# Substitutions in a minibinder against a DUF4440 domain-containing protein

The target is a DUF4440 domain-containing protein from a Gammaproteobacteria bacterium.

Target sequence: MHRSLLITLLGLLLSSAAVADWKITKDKILQVMDASDAAALERDAAAISIYLSDRFERRIEFPHKGLMAKVRLKKMEYLQMIDAGWAGIDEYSYQRDNIEIHIMPDGITGRSHSTVTENITVDGIRMTSRFREYATYAMENGRAVITEVGGHTLLGDTTPQ

Starting binder: MSFEDGKRPLTEKERQSAVNKLKFLLKIFEKHLEKAKDDEEEREILKENIKNTKIMIEIVENAKYVKDIPFREFFYLLIKGYSRE

The predicted pose of the binder on its target:
């Protein structure tokens, strides 16, 4: 094989690999999920920021007078709130289970649903929070990033341990 | 002390911490609304945020128990960082 043919074939192979690297997969979503969860356990908002799209939104939804009220936090608004919220925690544990991951038909967008349980101790008071989280993911600049997070509290909070 | 199904009474320290953080958030949204004069979609989102953040403040001010707060996941974030005095 001559050098010019090898360069042409390598170019085709690189193009194919680049296209495959742009598709979102369950493994890429799991990697982002695991990495962002690890950053949350370290209470490191700067580390979480790496995994968030610049177009990221955190959505808080709640029922009010028969309608669904919504608040939408942009990336920097969200990071400010979680950073402030983590500063005073004495003990923190975090568990994610019942994970469902779906790749959208476009092949570049994904969605997850998870049950999250947090145990939080602040000033000697132990609290348990359990909620169903959803998240949306997209490929941006060759990386999977989180573009949206939301959730709602599950009924029947468990007693503290 | 432990309580089933969020029946734990809301403390005044928790109430004040959450209300203060929601008021801070409200100011952020109001500031951003002033700056988003030519972006109709952004302005609509911010107006809704402001309206519903005021509703959140009213809910927290009138709540007797944690279960009275329908955004409990977010409420726990609001009380974490400043419940120490």
């Amino acid at each position: 094989m001559h050098r010019s043919l090898l360069i042409t074939l390598l170019g085709l192979l690189l193009s194919s690999a680049a296209v495959a690297d742009w598709k979102i997969t369950k493994d890429k979503i799991l990697q982002v999920m695991d990495a962002s969860d690890a950053a949350a356990l370290e209470r490191d908002a700067a580390a979480i920021s790496i995994y968030l799209s610049d177009r990221f939104e955190r959505r808080i939804e709640f029922p009010h007078k028969g309608l669904m009220a919504k608040v939408r936090l942009k990336k920097m608004e969200y990071l400010q709130m979680i950073d402030a919220g983590w500063a005073g925690i004495d003990e923190y544990s975090y568990q994610r289970d019942n994970i469902e991951i779906h790749i959208m038909p476009d092949g570049i967008t994904g969605r997850s649903h998870s049950t999250v349980t947090e145990n939080i101790t602040v000033d000697g008071i132990r609290m348990t929070s359990r909620f169903r989280e959803y998240a949306t993911y997209a490929m941006e600049n060759g990386r999977a990033v989180i573009t949206e997070v939301g959730g709602h509290t599950l009924l029947g909070d468990t007693t503290p341990q | 002390m432990s309580f089933e199904d969020g029946k734990r009474p809301l403390t005044e320290k928790e109430r004040q911490s959450a209300v203060n953080k929601l008021k801070f958030l409200l100011k952020i949204f109001e500031k951003h609304l002033e700056k988003a004069k030519d972006d109709e979609e952004e302005r609509e989102i911010l107006k809704e945020n402001i309206k519903n953040t005021k509703i959140m403040i009213e809910i927290v001010e009138n709540a007797k128990y944690v279960k009275d707060i329908p955004f409990r996941e977010f409420f726990y974030l609001l009380i974490k960082g400043y419940s120490r005095e």

All structures and binding effects here are predicted from modelled interfaces, not measured.

## Step 1: E73→G and K80→F

With E73→G and K80→F, the binder is predicted to bind about as well as before. In helix 3, glycine gives up E73's salt bridge to target R58 and its contacts with F131 and T153. In the loop beyond, F80 keeps target I89 and I120 and trades G85 for W86. The effects may be small or may cancel. The starting design remains the parent.

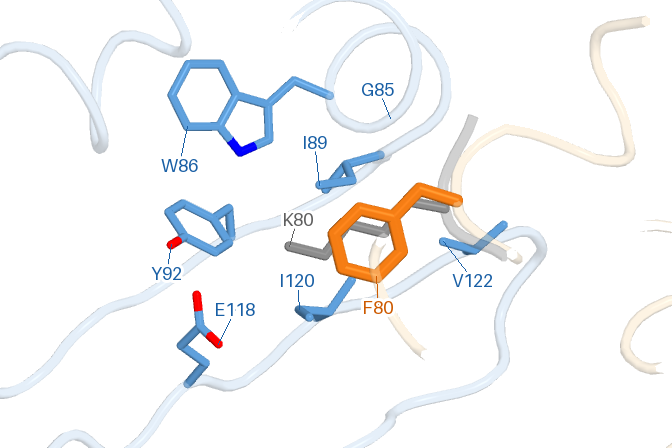
K80→F near target W86, I89 and I120, with the old side chain gray, the new one orange and target residues blue. Each close-up shows one of several predicted models, with close polar atoms joined by dashes; the text goes by what most predictions agree on, which may be fewer bonds.

## Step 2: M56→Y and R84→K

Consider M56→Y with R84→K, which leave predicted binding about the same. M56, in helix 2, lies against the target's hydrophobic I60, F62 and V71, whereas tyrosine reaches only F62. Binder F71 switches from F62 to I60, perhaps compensating, and K84 merely grazes target A87. Neither substitution is kept.

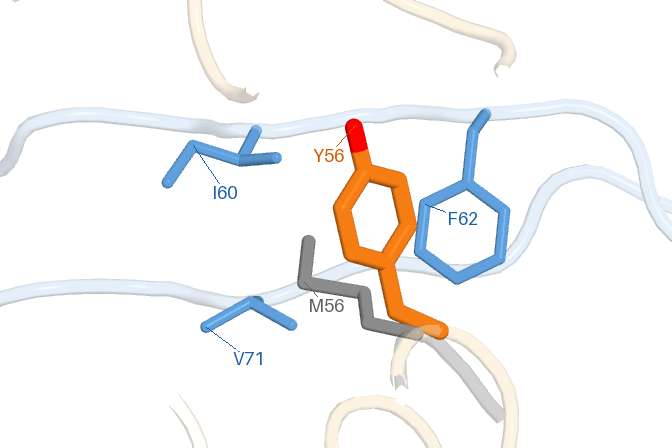
M56→Y beside target I60, F62 and V71.

## Step 3: K80→R

If K80→R is made, modelled binding is comparable. Arginine retains target G85 and I89, loses I120 and forms a salt bridge with E118. A new charge pair need not pay, since both partners must shed water to form it. The parent stands.

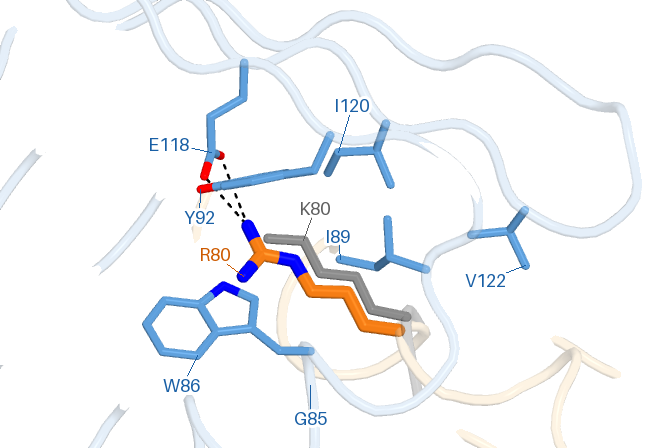
K80→R among target G85, I89, E118 and I120.

## Step 4: S83→F

If S83→F is introduced, binding is expected to stay about the same. Neither side chain at this loop position holds a contact with the target, so the ring has nothing to bury itself against. It is not kept.

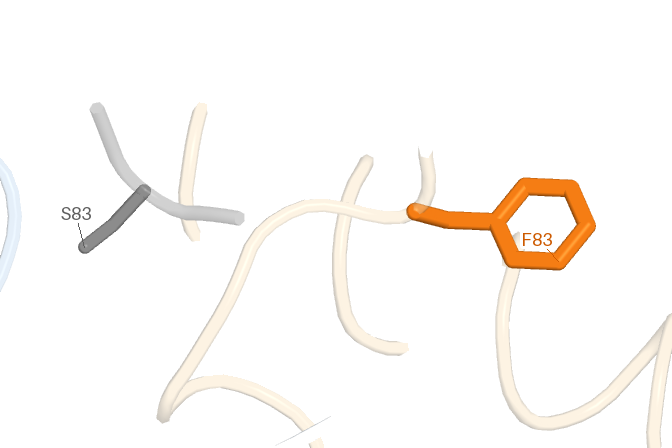
S83→F, with the old binder laid onto the new pose and no target residue close enough to draw.

## Step 5: E14→D and I45→M

The predicted affinity with E14→D and I45→M roughly equals the parent's. In helix 1, aspartate loses a faint contact with target M127. In helix 2, the longer methionine keeps target R72 and adds K74, while binder K21 and I28 pick up target M81 and E77. The extra packing brings no clear net benefit, and the parent is unchanged.

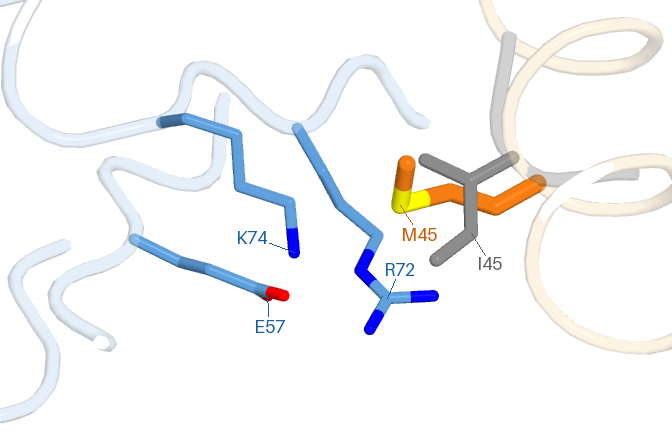
I45→M near target E57, R72 and K74.

## Step 6: N49→W

As for N49→W, the binder ends up far worse in predicted binding. N49, in helix 2, rests against target V71 and R72 and hydrogen-bonds to the R72 backbone. With tryptophan, no reliable bound arrangement emerges. The large ring probably cannot fit so close to the target strand, and the substitution is dropped.

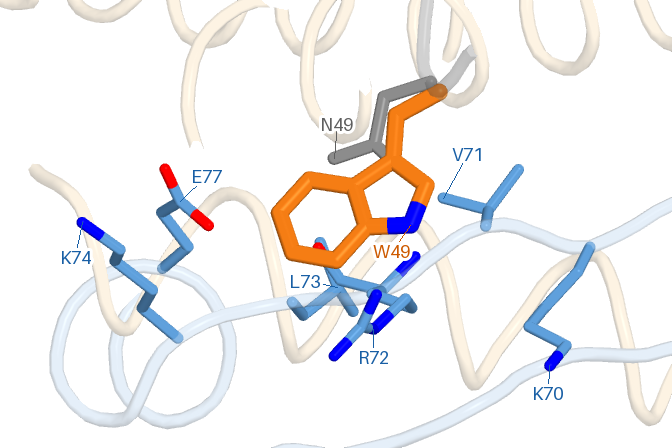
N49→W laid onto the earlier design's pose, near target V71, R72 and L73.

## Step 7: S83→G

Consider S83→G, which has little effect on computed binding. Like serine and phenylalanine, glycine makes no lasting target contact here, suggesting that side-chain size matters little at this position. The parent stays.

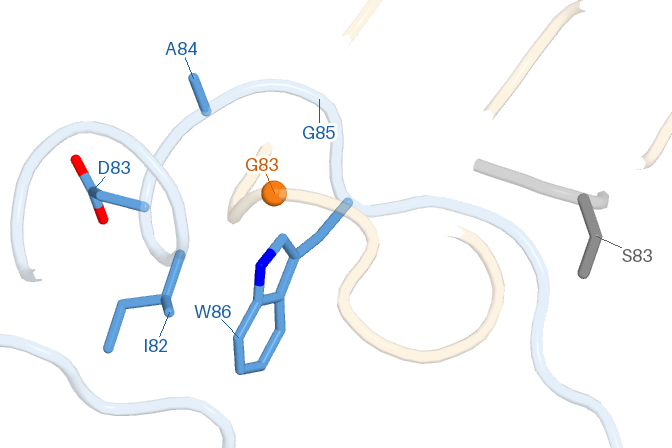
S83→G near target I82 through W86, with the old binder laid onto the new pose.

## Step 8: N49→Q and F71→K

If N49→Q and F71→K are made, predicted binding is far poorer. Glutamine preserves N49's packing and hydrogen bond. Lysine, however, replaces a loop phenylalanine seated on target F62 and only brushes that area. Binder F29, I45 and L77 also lose target L73, R72 and I82, respectively. Losing the aromatic ring is the likelier cause, though the pair cannot be separated. Both are discarded.

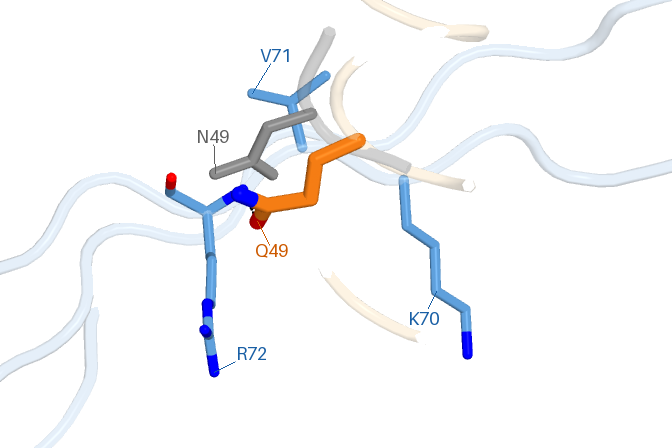
N49→Q beside target K70, V71 and R72.

## Step 9: N52→G

If N52→G is introduced, binding is predicted to improve. N52, in helix 2, packs against target A69 and K70 and hydrogen-bonds to the K70 backbone, while glycine only skims K70 and V71. The binder shifts: its E48 meets target K70, I55 meets A69, and E58 forms a salt bridge with K65, although F29 and H32 lose their grip on E77.

Glycine usually destabilizes a helix, but removing this side chain may let helix 2 settle more favorably against the target. This variant becomes the parent.

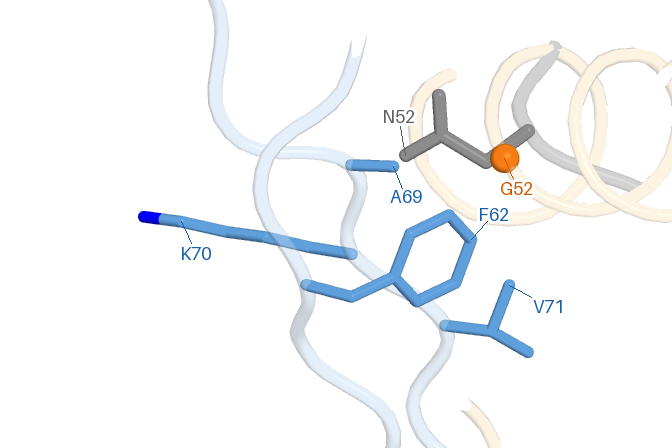
N52→G near target F62, A69, K70 and V71.

## Step 10: H32→N and T53→F

The computed affinity with H32→N and T53→F trails the parent's. In helix 1, asparagine loses what little contact H32 still has with target E77. In helix 2, F53 packs on target V71, which threonine only grazes, but binder F29 loses V71 and N49 stops packing on V71 and R72. The ring may be crowding out its neighbors, though position 32 could contribute. Neither is kept.

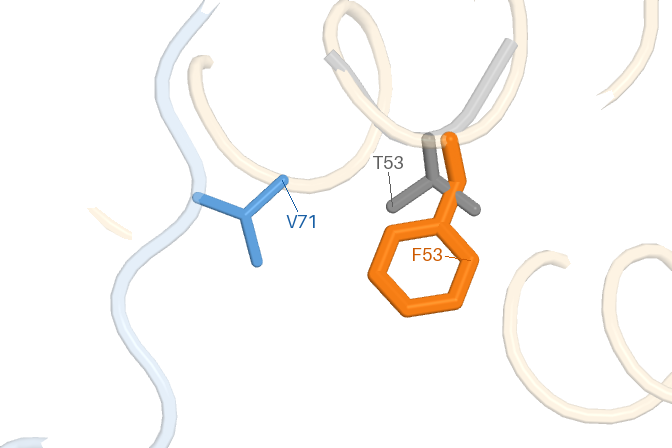
T53→F beside target V71.

## Step 11: F3→Y and K80→A

As for F3→Y with K80→A, predicted binding ends up much as before. Loop position 3 has no stable target contact with either ring. K80 only brushes target D123 in this parent, so little is lost when alanine sits against G85 instead. Binder M56 and F71 lose target V71 and I60 without evident net cost. The parent is retained.

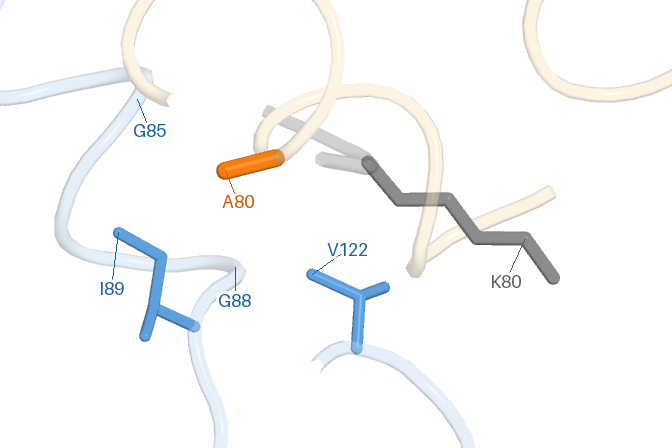
K80→A near target G85, G88, I89 and V122, with the old binder laid onto the new pose.

## Step 12: M56→L and F75→L

Consider M56→L with F75→L, which worsen modelled binding. L56 keeps only target F62, and L75, in helix 3, keeps I120 and M127 but loses T128 and S129. Binder I55, I59 and F71 also lose contacts around the target's F62 hairpin. The leucines apparently cover less surface. Since Y56 sheds the same contacts in step 2 without a net penalty, position 56 cannot simply take the blame. Both are dropped.

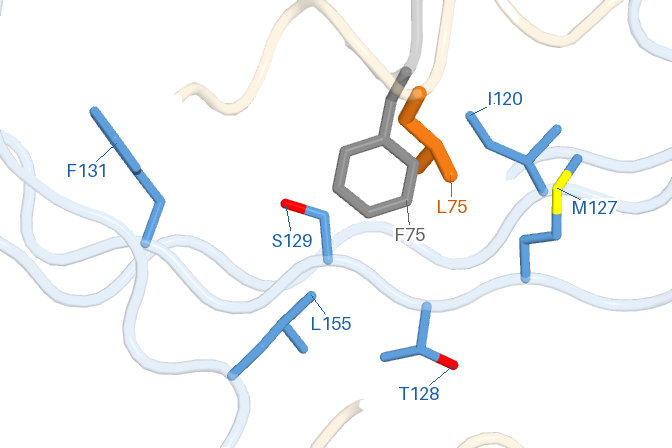
F75→L near target I120, M127, T128 and S129.

## Step 13: F3→Y and R72→Q

If F3→Y and R72→Q are made, predicted binding is better. Y3 just reaches target I125. The parent's R72, in helix 3, forms salt bridges with target E118 and E133 and packs on F131, but lies near the positively charged R58. Neutral Q72 instead packs on target T153 and L155, with its backbone hydrogen-bonded to T153. The pose shifts, bringing binder L25 to target M81, V66 to M127 and the E73 backbone to S129.

Relief of charge repulsion is a plausible explanation, and F3→Y shows no benefit in step 11, but neither substitution is tested alone. Both pass into the new parent.

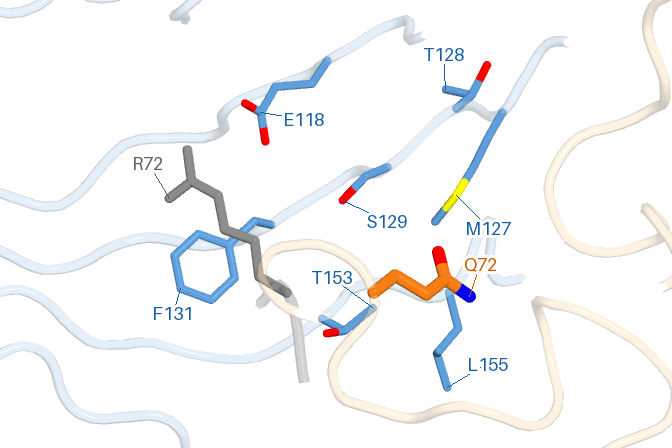
R72→Q near target E118, F131, T153 and L155.

## Step 14: E73→D

If E73→D is introduced, binding is expected to weaken. E73 now packs on target F131 and hydrogen-bonds to T153 and, through its backbone, S129. The shorter aspartate instead pairs with target R58 and lies against I60 and M81, which binder F74 loses as the pose shifts. A charged group may thus be displacing a ring from a hydrophobic patch. That would also fit step 1, where glycine, with no side chain to intrude, is tolerated. The parent keeps E73.

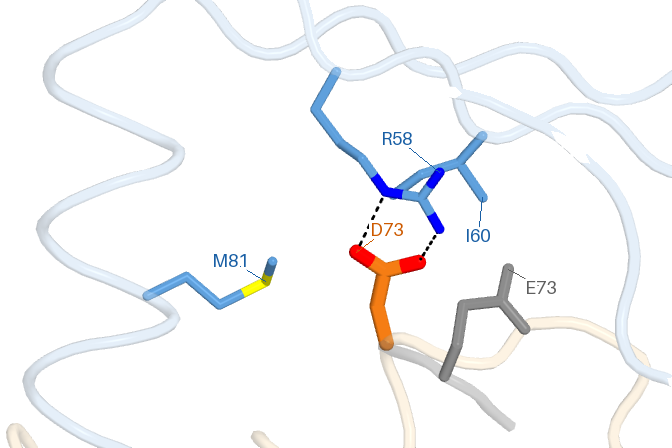
E73→D near target R58, I60 and M81, with the old binder laid onto the new pose.

## Step 15: F71→I and G81→T

The predicted affinity with F71→I and G81→T falls far below the parent's. Isoleucine leaves target F62, making a backbone hydrogen bond to T153 instead. The binder shifts, its R8 losing target R126 and M127 and its E73 losing S129. Loop position 81 has no steady target contact either way, although threonine could restrict its backbone. As in step 8, the shared loss of F71 is suggestive but not isolated. Neither is kept.

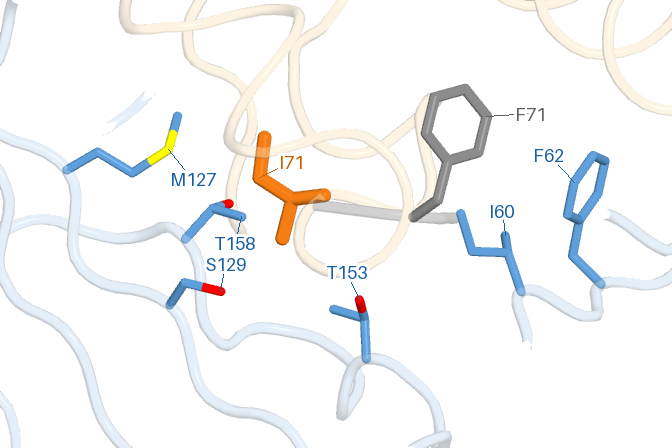
F71→I near target I60, F62 and T153.

## Step 16: F29→W

As for F29→W, the binder ends up with weaker predicted binding. F29, in helix 1, rests on target V71, while tryptophan lies against L73 and E77. In the shifted pose, binder M56 also loses V71, and E73 loses target S129 and F131. The larger ring seems to disturb the fit well beyond its own site, and the parent keeps F29.

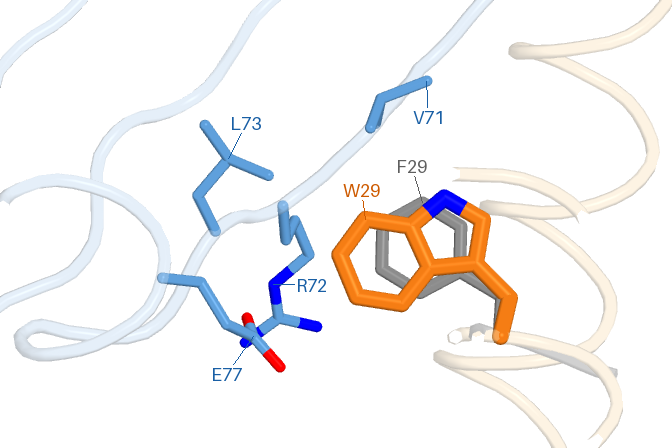
F29→W near target V71, L73 and E77.

## The resulting design

The best design comes from step 13. It carries F3→Y, N52→G and R72→Q and is predicted to bind better than the start, with a confidently modelled interface.

Final binder: MSYEDGKRPLTEKERQSAVNKLKFLLKIFEKHLEKAKDDEEEREILKENIKGTKIMIEIVENAKYVKDIPFQEFFYLLIKGYSRE

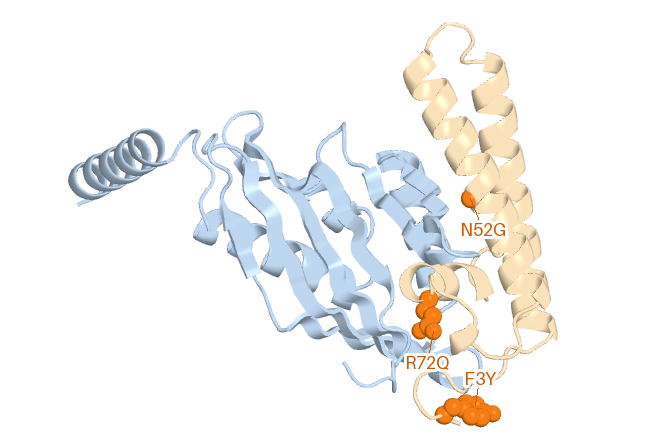
The final complex, with the target pale blue, the binder pale orange and side chains that differ from the start as orange spheres.

## What this target wants from a binder

The predictions favor hydrophobic cover for target I60, F62, V71 and M81, supplied by binder F29, I55, M56, I59, F71 and F74. Phenylalanine at 71 appears especially valuable, although it is only replaced alongside other changes. Binder F75 and Y76 cover target M127, and L77 covers I82 and G85.

Along the target strand from K70 to R72, the models favor a modest polar side chain at binder position 49 that can bond to the backbone, and glycine over asparagine at 52. Near target T153, they favor neutral glutamine at 72, as tested with Y3, and glutamate over aspartate at 73. Binder positions 80 and 83 appear permissive.

The predictions argue against tryptophan at 29 or 49 and, less certainly, phenylalanine at 53 or leucine at 75. A new salt bridge alone is no sign of improvement; what seems to count is how well the whole binder stays seated.